Client: How does an antibody hold a helical surface where tryptophan and leucines, which favor burial, lie beside acidic side chains that favor water? My target is a glutaredoxin family protein from Gammaproteobacteria, and the binder is an antibody Fv.

The target sequence: MTREREPSMTTRLIVYERLGCHLCEDMVATLAEWREELDIAIERVDVDRSKELAQRYGLRVPVLVCGDREICHFFLDLEALREVLNESESRKR

The starting design: VH: EVQLQQSGAELVKPGASVKLSCKASGYTSDIAFMHWVKQRPGRGLEWIGRIFLFRGKTKYNEKFKSKATLTVDKPSSTAYMQLSSLTSEDSAVYYCARFERFSGRVTIYWGQGTTLTVSS VL: QAVVTQESALTTSPGETVTLTCRSSTGAVTDDHYPNWVQEKPDHLFTGLIGGTSNRLPGVPARFSGSLIGNKAALTITGAQTEDEAIYFCALDLKGKTVFGGGTKLTVL

Computed backbone of the complex, before any changes:
Amino acid sequence: MTREREPSMTTRLIVYERLGCHLCEDMVATLAEWREELDIAIERVDVDRSKELAQRYGLRVPVLVCGDREICHFFLDLEALREVLNESESRKR
Amino acid sequence: EVQLQQSGAELVKPGASVKLSCKASGYTSDIAFMHWVKQRPGRGLEWIGRIFLFRGKTKYNEKFKSKATLTVDKPSSTAYMQLSSLTSEDSAVYYCARFERFSGRVTIYWGQGTTLTVSS
Amino acid sequence: QAVVTQESALTTSPGETVTLTCRSSTGAVTDDHYPNWVQEKPDHLFTGLIGGTSNRLPGVPARFSGSLIGNKAALTITGAQTEDEAIYFCALDLKGKTVFGGGTKLTVL
């Protein structure tokens, strides 16, 4: 009880996906494998629950996003993700 | 292809420390682990620990927690293992192994091994 | 403390099919344990064969395959060759730590 909770350092990512999407499952599985080491939180959003999301992302799923920035789509780009994670660490300093 | 080049054989006295190196080339991402493994004749393989090459976070076998220290130098693409307070029980061949995970699959690249001899 | 168990030795002949197994003291082996297989040849030459249940690594001959059989990981060599004589280790990821089996010495006569 005497220890203050430190600010969250977890980077929040969104995967826009569609039910039955093989590429979506591959991207999420790889992100989950690295979740602890990269200190990321993954939110999965089904684009078919909104006409706006389906129009914006539906032909390009999976889409990996951090904030307003698209990191990659279709296939996980580890180098692009690494860049975003480096920028997040620089901000935390 | 990824290749791992380990440092040369070492002959050292009991009580000393040694730092073994493992230089990687041909990889595309440091989102990977480097594992270290000990082999003695007739005793199989013992996992020492791993280091996350991107951020340097380590995990150790409890048996080696006070013996081994894993580090990485990213500019030179070189992982290191320091072994302290050497005894004859530390005489072995030591391997680095690079472990890359993607979509439920793993790719494993082995170094050639470094022979350490601790001689009284 | 977790123990990974392999057959200590197996003998086969050229052209035969042989299966090596890898059992965990903690329970059934699953994909989440990332079962992997490595071959050791003379002069400490280590070559990865299977990385994660059935994933054959690049450059590994097609006669090598990995699977889950019952509660174990398995390495199958279909049509063994004399050059396959070696020691084969399996390893499992058990709660973030790697545990090696004792190795199987395969003799091909």

Consultant: It has to cover the greasy part without stranding the charges. All the structures and outcomes here are computed predictions about the interface, not measurements. Binder residues carry HC or LC for the heavy or light chain, and unprefixed residues belong to the target. Numbering runs sequentially along each chain. Each step edits the best design so far, the template.

Client: Take HC I31M, HC F33Y, HC F52Y and HC F102W together. HC I31 rests on W34, L38, L78 and R82, HC F33 on W34 and E37, HC F52 on W34, E37 and L38, and HC F102 on T30. Would these edits strengthen the grip?

Consultant: No, the predicted grip is far weaker. The variant has no reliable placement on the target, so its contacts are unknown and no single edit can be blamed.

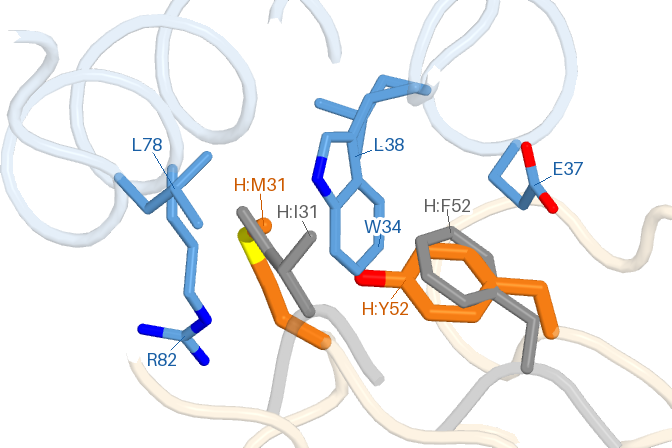
HC I31M and HC F52Y near W34, E37, L38, L78 and R82, with old side chains gray, new ones orange and target residues blue. Throughout, dashed lines are the polar contacts of just the one model drawn; the text counts only contacts that most of the models share.

Client: HC A32, in CDR-H1, only grazes W34. How should HC A32D rank against the template?

Consultant: Below it in predicted binding. The aspartate also just grazes W34, while HC I31 loses L78, and the backbone hydrogen bonds from HC R101 to W34 and HC S103 to T30 disappear. A charge beside the hydrophobic patch may unsettle both loops.

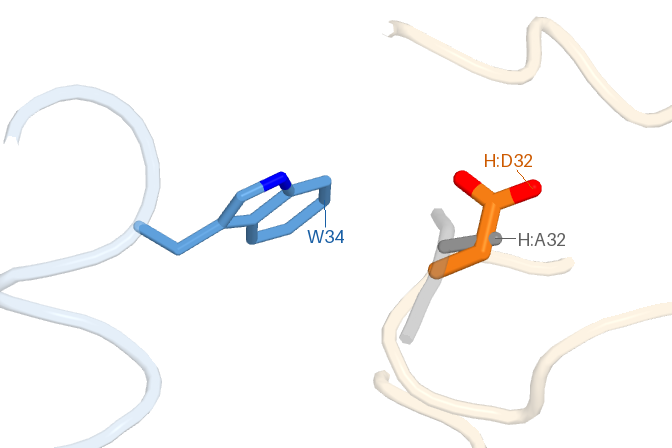
HC A32D beside target W34.

Client: HC F52, in CDR-H2, lies against W34, E37 and L38. After HC F52R, does binding go down?

Consultant: Yes, predicted binding falls steeply, and no dependable pose emerges. Arginine might seem a partner for E37, but it probably cannot replace the ring's cover over W34 and L38.

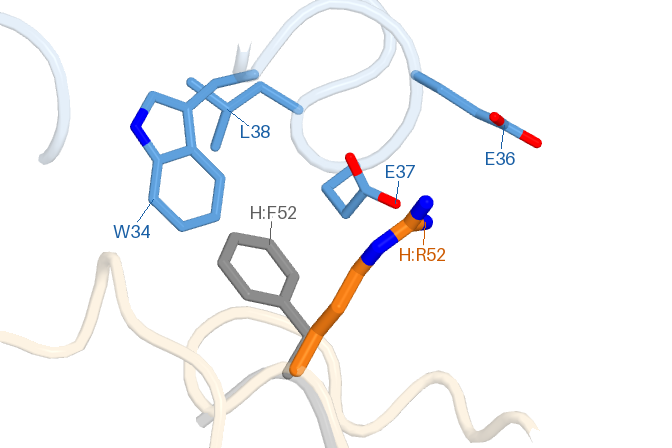
HC F52R laid onto the template's pose, near W34, E36, E37 and L38.

Client: HC S103, in CDR-H3, hydrogen-bonds to D26 and, through its backbone, to T30. Does HC S103G leave binding unchanged?

Consultant: No, modelled binding goes up, and the edit enters the template. Glycine gives up D26, but its backbone bonds to both T30 and E33, and HC R101 gains a bond to the backbone of E33. Losing the side chain may let the loop fit the helix more closely.

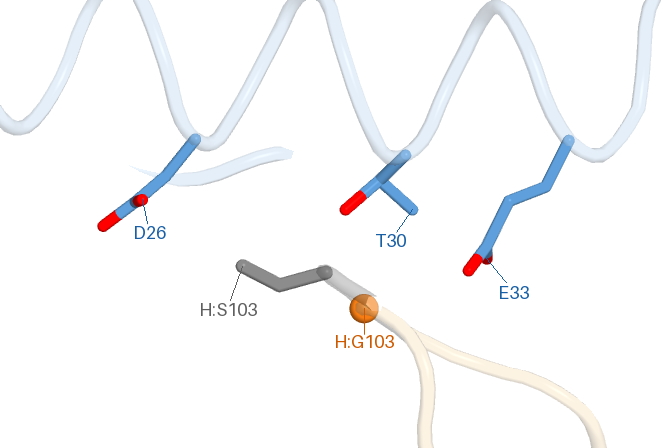
HC S103G with target D26, T30 and E33.

Client: LC L94, in CDR-L3, has no lasting contact with the target. Would LC L94Y bind more weakly than the template, or more strongly?

Consultant: More strongly, by prediction, so it is kept. Tyrosine makes no lasting contact either, and HC R101 loses its backbone bond to W34. The contacts do not explain this gain.

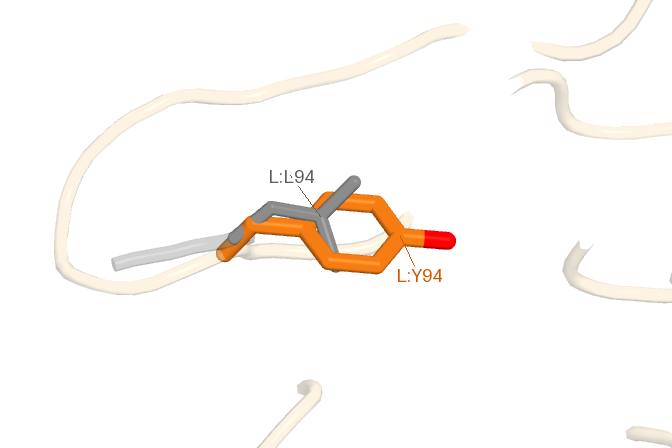
LC L94Y, with no target residue near enough to draw.

Client: HC I31, in CDR-H1, now touches W34 and R82. True or false: HC I31F makes a weaker binder.

Consultant: True, it is predicted to be much weaker, and the template stays. The ring reaches W34, L38, L78 and R82, but HC R55 loses its packing on L38 and its bond to the backbone of E37. In this setting, the added bulk may disturb CDR-H2.

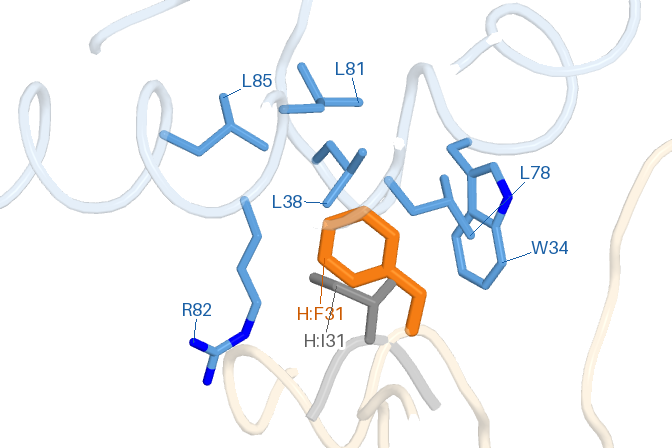
HC I31F among W34, L38, L78, L81, R82 and L85.

Client: Consider HC S29G, HC F52I, HC F54L and LC Y34E. HC S29 hydrogen-bonds to E79, HC F52 covers W34, E37 and L38, HC F54 covers L38, R82 and L85, and LC Y34 packs against and bonds to E33. Would this set tighten the grip?

Consultant: No, the computed grip weakens greatly, with no trustworthy pose. Removing three aromatic rings and putting an acid near E33 could each contribute, but the step does not separate them.

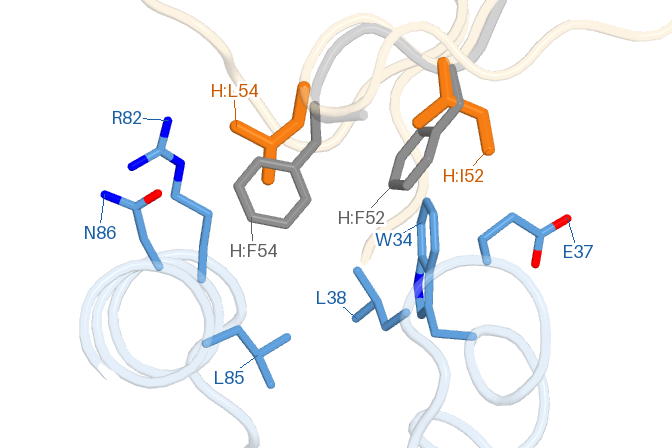
HC F54L and HC F52I laid onto the template's pose, near W34, E37, L38, R82, L85 and N86.

Client: Now HC F33H, HC R55K, HC G104K and LC Y34L. HC F33 touches W34 and E37. HC R55 bonds to the backbones of E37 and L38, leans on L38 and pairs with E89. The HC G104 backbone and LC Y34 both bond to E33. Where does this variant rank?

Consultant: Below the template, as modelled. HC H33 adds a hydrogen bond to E37, HC K55 pairs with D39 and E89, and HC K104 pairs with E33. However, LC L34 lets go of E33 and HC R101 leaves W34. The new salt bridges apparently do not repay the lost packing and bonds.

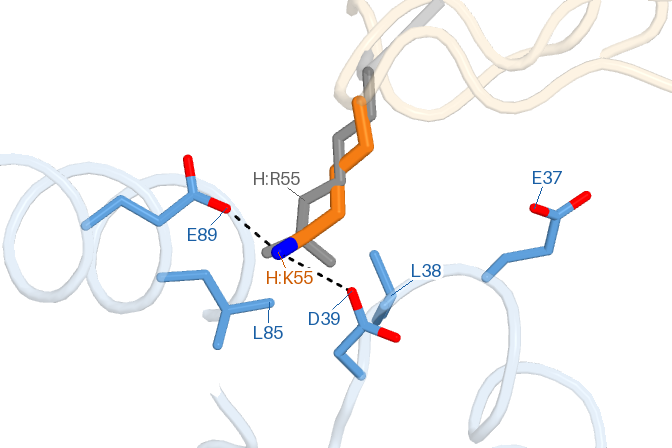
HC R55K with target E37, L38, D39, L85 and E89.

Client: What about HC I31F, HC R101H, HC G104K and HC T107S? HC I31 touches W34 and R82. HC R101 rests on W34, pairs with E37 and bonds to the E33 backbone. HC G104 bonds to E33, and HC T107 has no stable contact. Does binding go down?

Consultant: No, predicted binding goes up instead, and all four edits join the template. HC F31 meets W34, L38, L78, L81, R82 and L85. HC H101 lies on E33 and HC K104 on A29, HC S107 stays out of contact, and HC R50 gains a salt bridge to E33. Since HC I31F alone does badly, the CDR-H3 edits may help the ring seat more deeply.

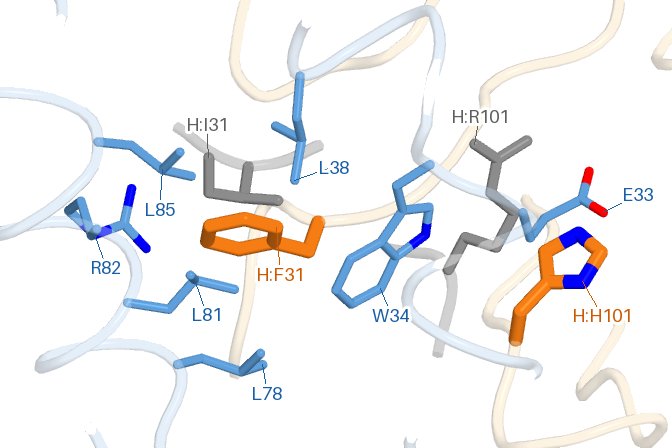
HC I31F and HC R101H with E33, W34, L38, L78, L81, R82 and L85.

Client: With HC F31 spanning W34, R82 and those leucines, does HC F31L leave binding unchanged?

Consultant: No, it is expected to drop. Leucine keeps W34, L78 and R82 but misses L38, L81 and L85. Although HC F54 picks up L85, the smaller side chain seems to underfill the pocket.

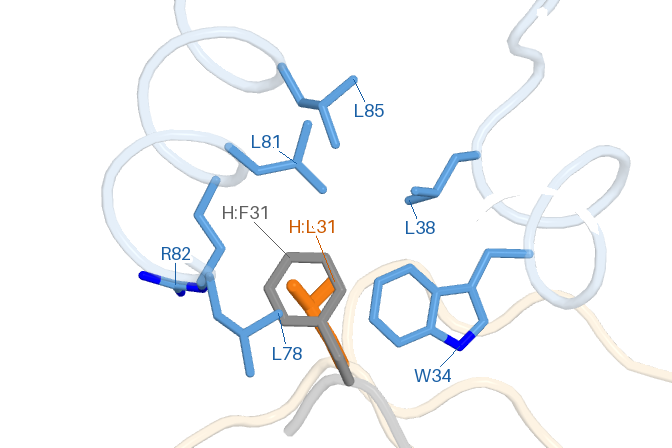
HC F31L among W34, L38, L78, L81, R82 and L85.

Client: HC F31I puts the original residue back in that same pocket. Weaker than the template, or stronger?

Consultant: Far weaker, the prediction says. Isoleucine touches W34, L38, L78 and R82 but not L81 or L85, and HC R50 loses E33. This reversal isolates the phenylalanine's value in the present template, probably its longer reach. The same two residues rank in the opposite order before the accompanying CDR-H3 edits, so context matters.

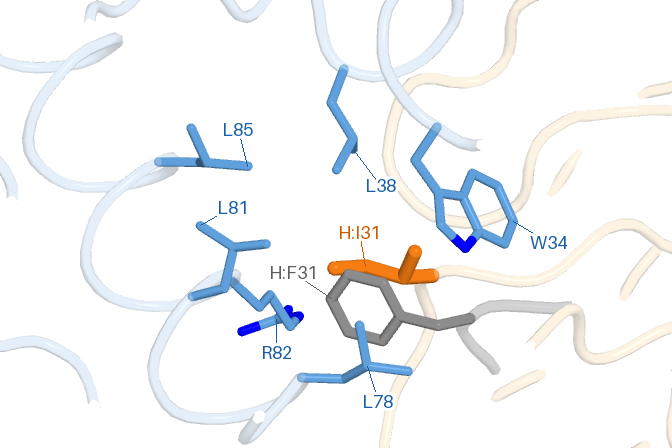
HC F31I facing W34, L38, L78, L81, R82 and L85.

Client: True or false: HC F31W, replacing the ring that reaches from W34 to L85, weakens binding.

Consultant: True, modelled binding weakens sharply. Tryptophan keeps every partner except L85, a small change for so large a loss. Its broader ring may fit poorly between the helices.

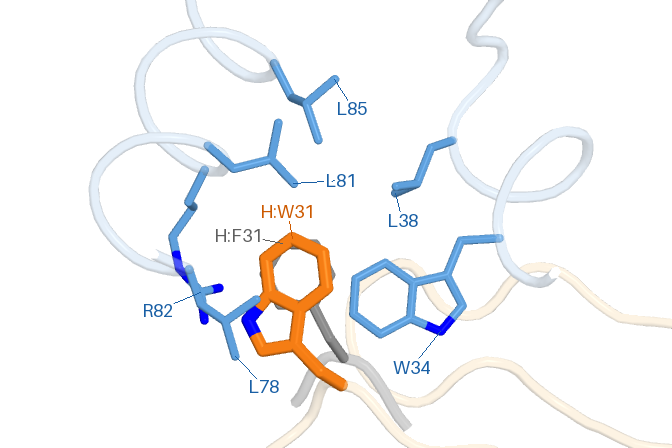
HC F31W among W34, L38, L78, L81, R82 and L85.

Client: HC F52 still covers W34, E37 and L38. After HC F52S, does binding go down?

Consultant: Yes, a long way in the prediction. Serine touches and hydrogen-bonds to E37 but abandons W34 and L38. HC F31 and HC R55 also lose L85, and HC R105 loses its salt bridge to D26. A polar bond seems a poor substitute for hydrophobic cover.

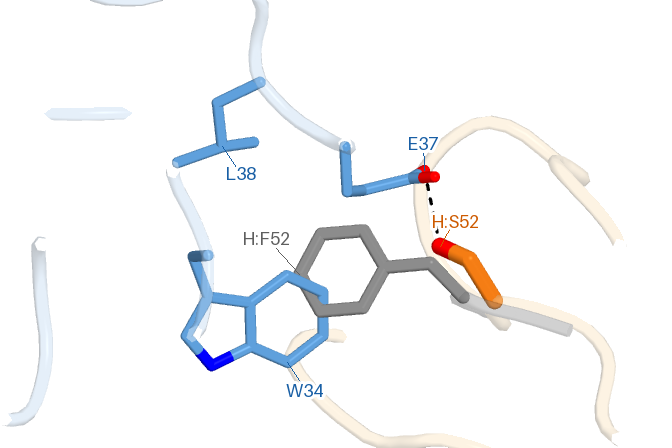
HC F52S with target W34, E37 and L38.

Client: Would HC F52L, at that same spot over W34, E37 and L38, strengthen the grip?

Consultant: No, the predicted grip weakens, though less than with serine. Leucine holds E37 and L38 but loses W34. Hydrophobic character probably does part of the job, while reaching W34 takes the ring.

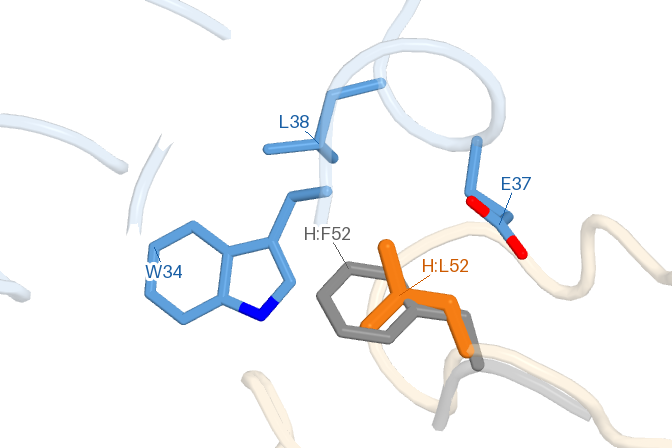
HC F52L with target W34, E37 and L38.

Client: HC G103 bonds to T30 through its backbone. How should HC G103F rank?

Consultant: Far below the template in computed binding. The T30 bond survives and the ring lies against D26, but HC R105 loses its salt bridge there. The ring likely screens that acid from its partner, and with serine also trailing glycine, this position appears short of room.

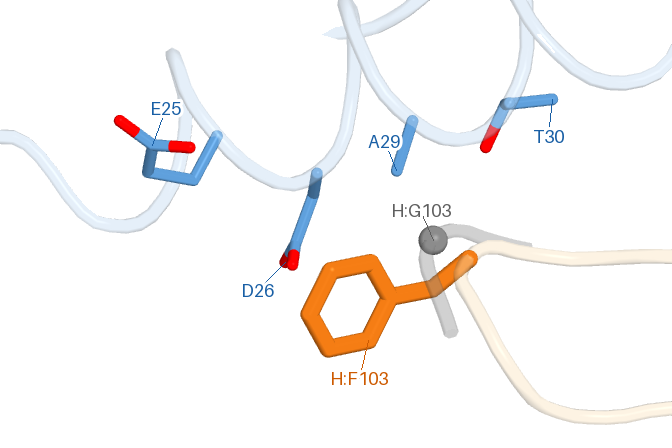
HC G103F near E25, D26, A29 and T30.

Client: Take HC F31Y, HC R50E, HC F102I and LC Y34H. HC F31 fills the leucine-lined pocket, HC R50 pairs with E33 and E37, HC F102 rests on D26, and LC Y34 packs against and bonds to E33. Is binding unchanged?

Consultant: No, predicted binding drops heavily. HC Y31 bonds to the backbones of L78 and R82 but loses L85, HC I102 only brushes T30, and LC H34 keeps E33. HC E50 puts a negative charge beside E37 in place of the salt bridges. That repulsion is a plausible cause, though it is not isolated.

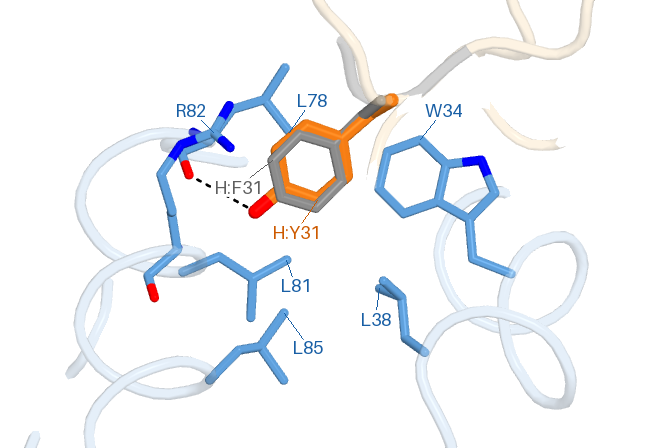
HC F31Y among W34, L38, L78, L81, R82 and L85.

Client: HC R55 bonds to the backbones of L38 and L85 and pairs with E89. Would HC R55K alone bind more weakly or more strongly?

Consultant: Probably neither; predicted binding is roughly equal, and the template keeps arginine. Lysine only skims E37, L38 and E89, and HC F31 loses L81. The arginine's bonds may be worth little because water competes for them.

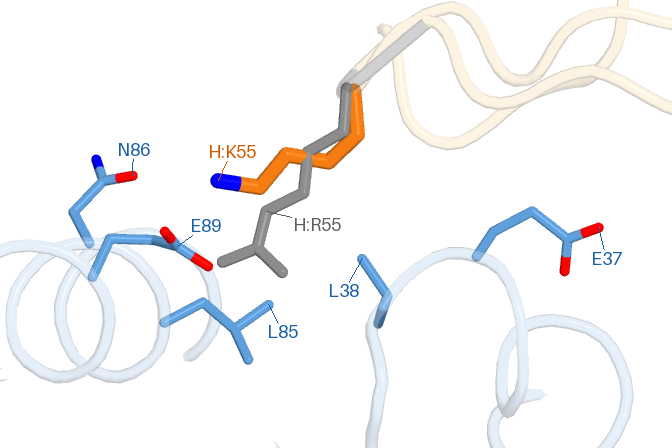
HC R55K near E37, L38, L85, N86 and E89.

Client: HC S29, in CDR-H1, now just brushes L78. True or false: HC S29D makes a weaker binder.

Consultant: False; modelled binding barely shifts, and serine stays. Aspartate settles against L78, but a carboxylate presumably gains little from a leucine.

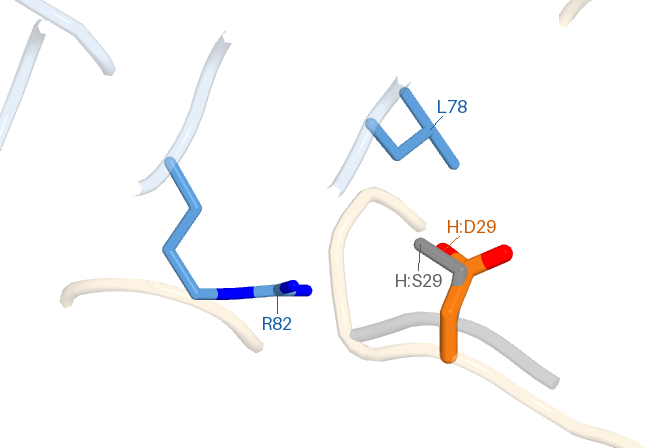
HC S29D with target L78 and R82.

Client: Which design is best overall?

Consultant: The one carrying HC I31F, HC R101H, HC S103G, HC G104K, HC T107S and LC L94Y. It is predicted to bind far better than the start, with a confidently modelled interface.

Its sequence: VH: EVQLQQSGAELVKPGASVKLSCKASGYTSDFAFMHWVKQRPGRGLEWIGRIFLFRGKTKYNEKFKSKATLTVDKPSSTAYMQLSSLTSEDSAVYYCARFEHFGKRVSIYWGQGTTLTVSS VL: QAVVTQESALTTSPGETVTLTCRSSTGAVTDDHYPNWVQEKPDHLFTGLIGGTSNRLPGVPARFSGSLIGNKAALTITGAQTEDEAIYFCALDYKGKTVFGGGTKLTVL

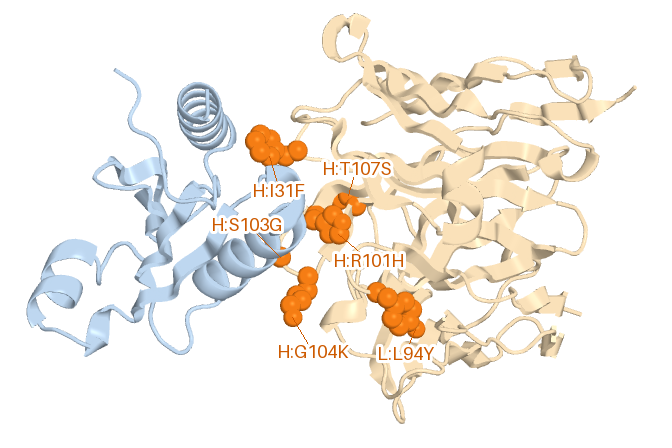
The whole final complex, with the target pale blue, the binder pale orange and side chains that differ from the start as orange spheres.

Client: So what does this target want from a binder?

Consultant: The predictions favor an aromatic core over W34 and the nearby leucines. Phenylalanine at HC 31 beats leucine, isoleucine and tryptophan, provided the accompanying CDR-H3 edits are present. Phenylalanine at HC 52 beats leucine, serine and arginine. HC F33 and HC F54 complete the cover, though neither is edited alone. Glycine is favored at HC 103, where the backbone meets T30, and tyrosine at LC 94, for no evident reason.

Around that core, the favored design matches the target's charges: HC R50 with E33 and E37, HC R105 with D26, HC K59 with E36, and HC D30 with R82, while LC Y34 hydrogen-bonds to E33. HC 55 tolerates lysine and HC 29 aspartate. The predictions argue against an acid at HC 32, probably also at HC 50, against bulk at HC 103, and against trading hydrophobic cover for extra polar bonds.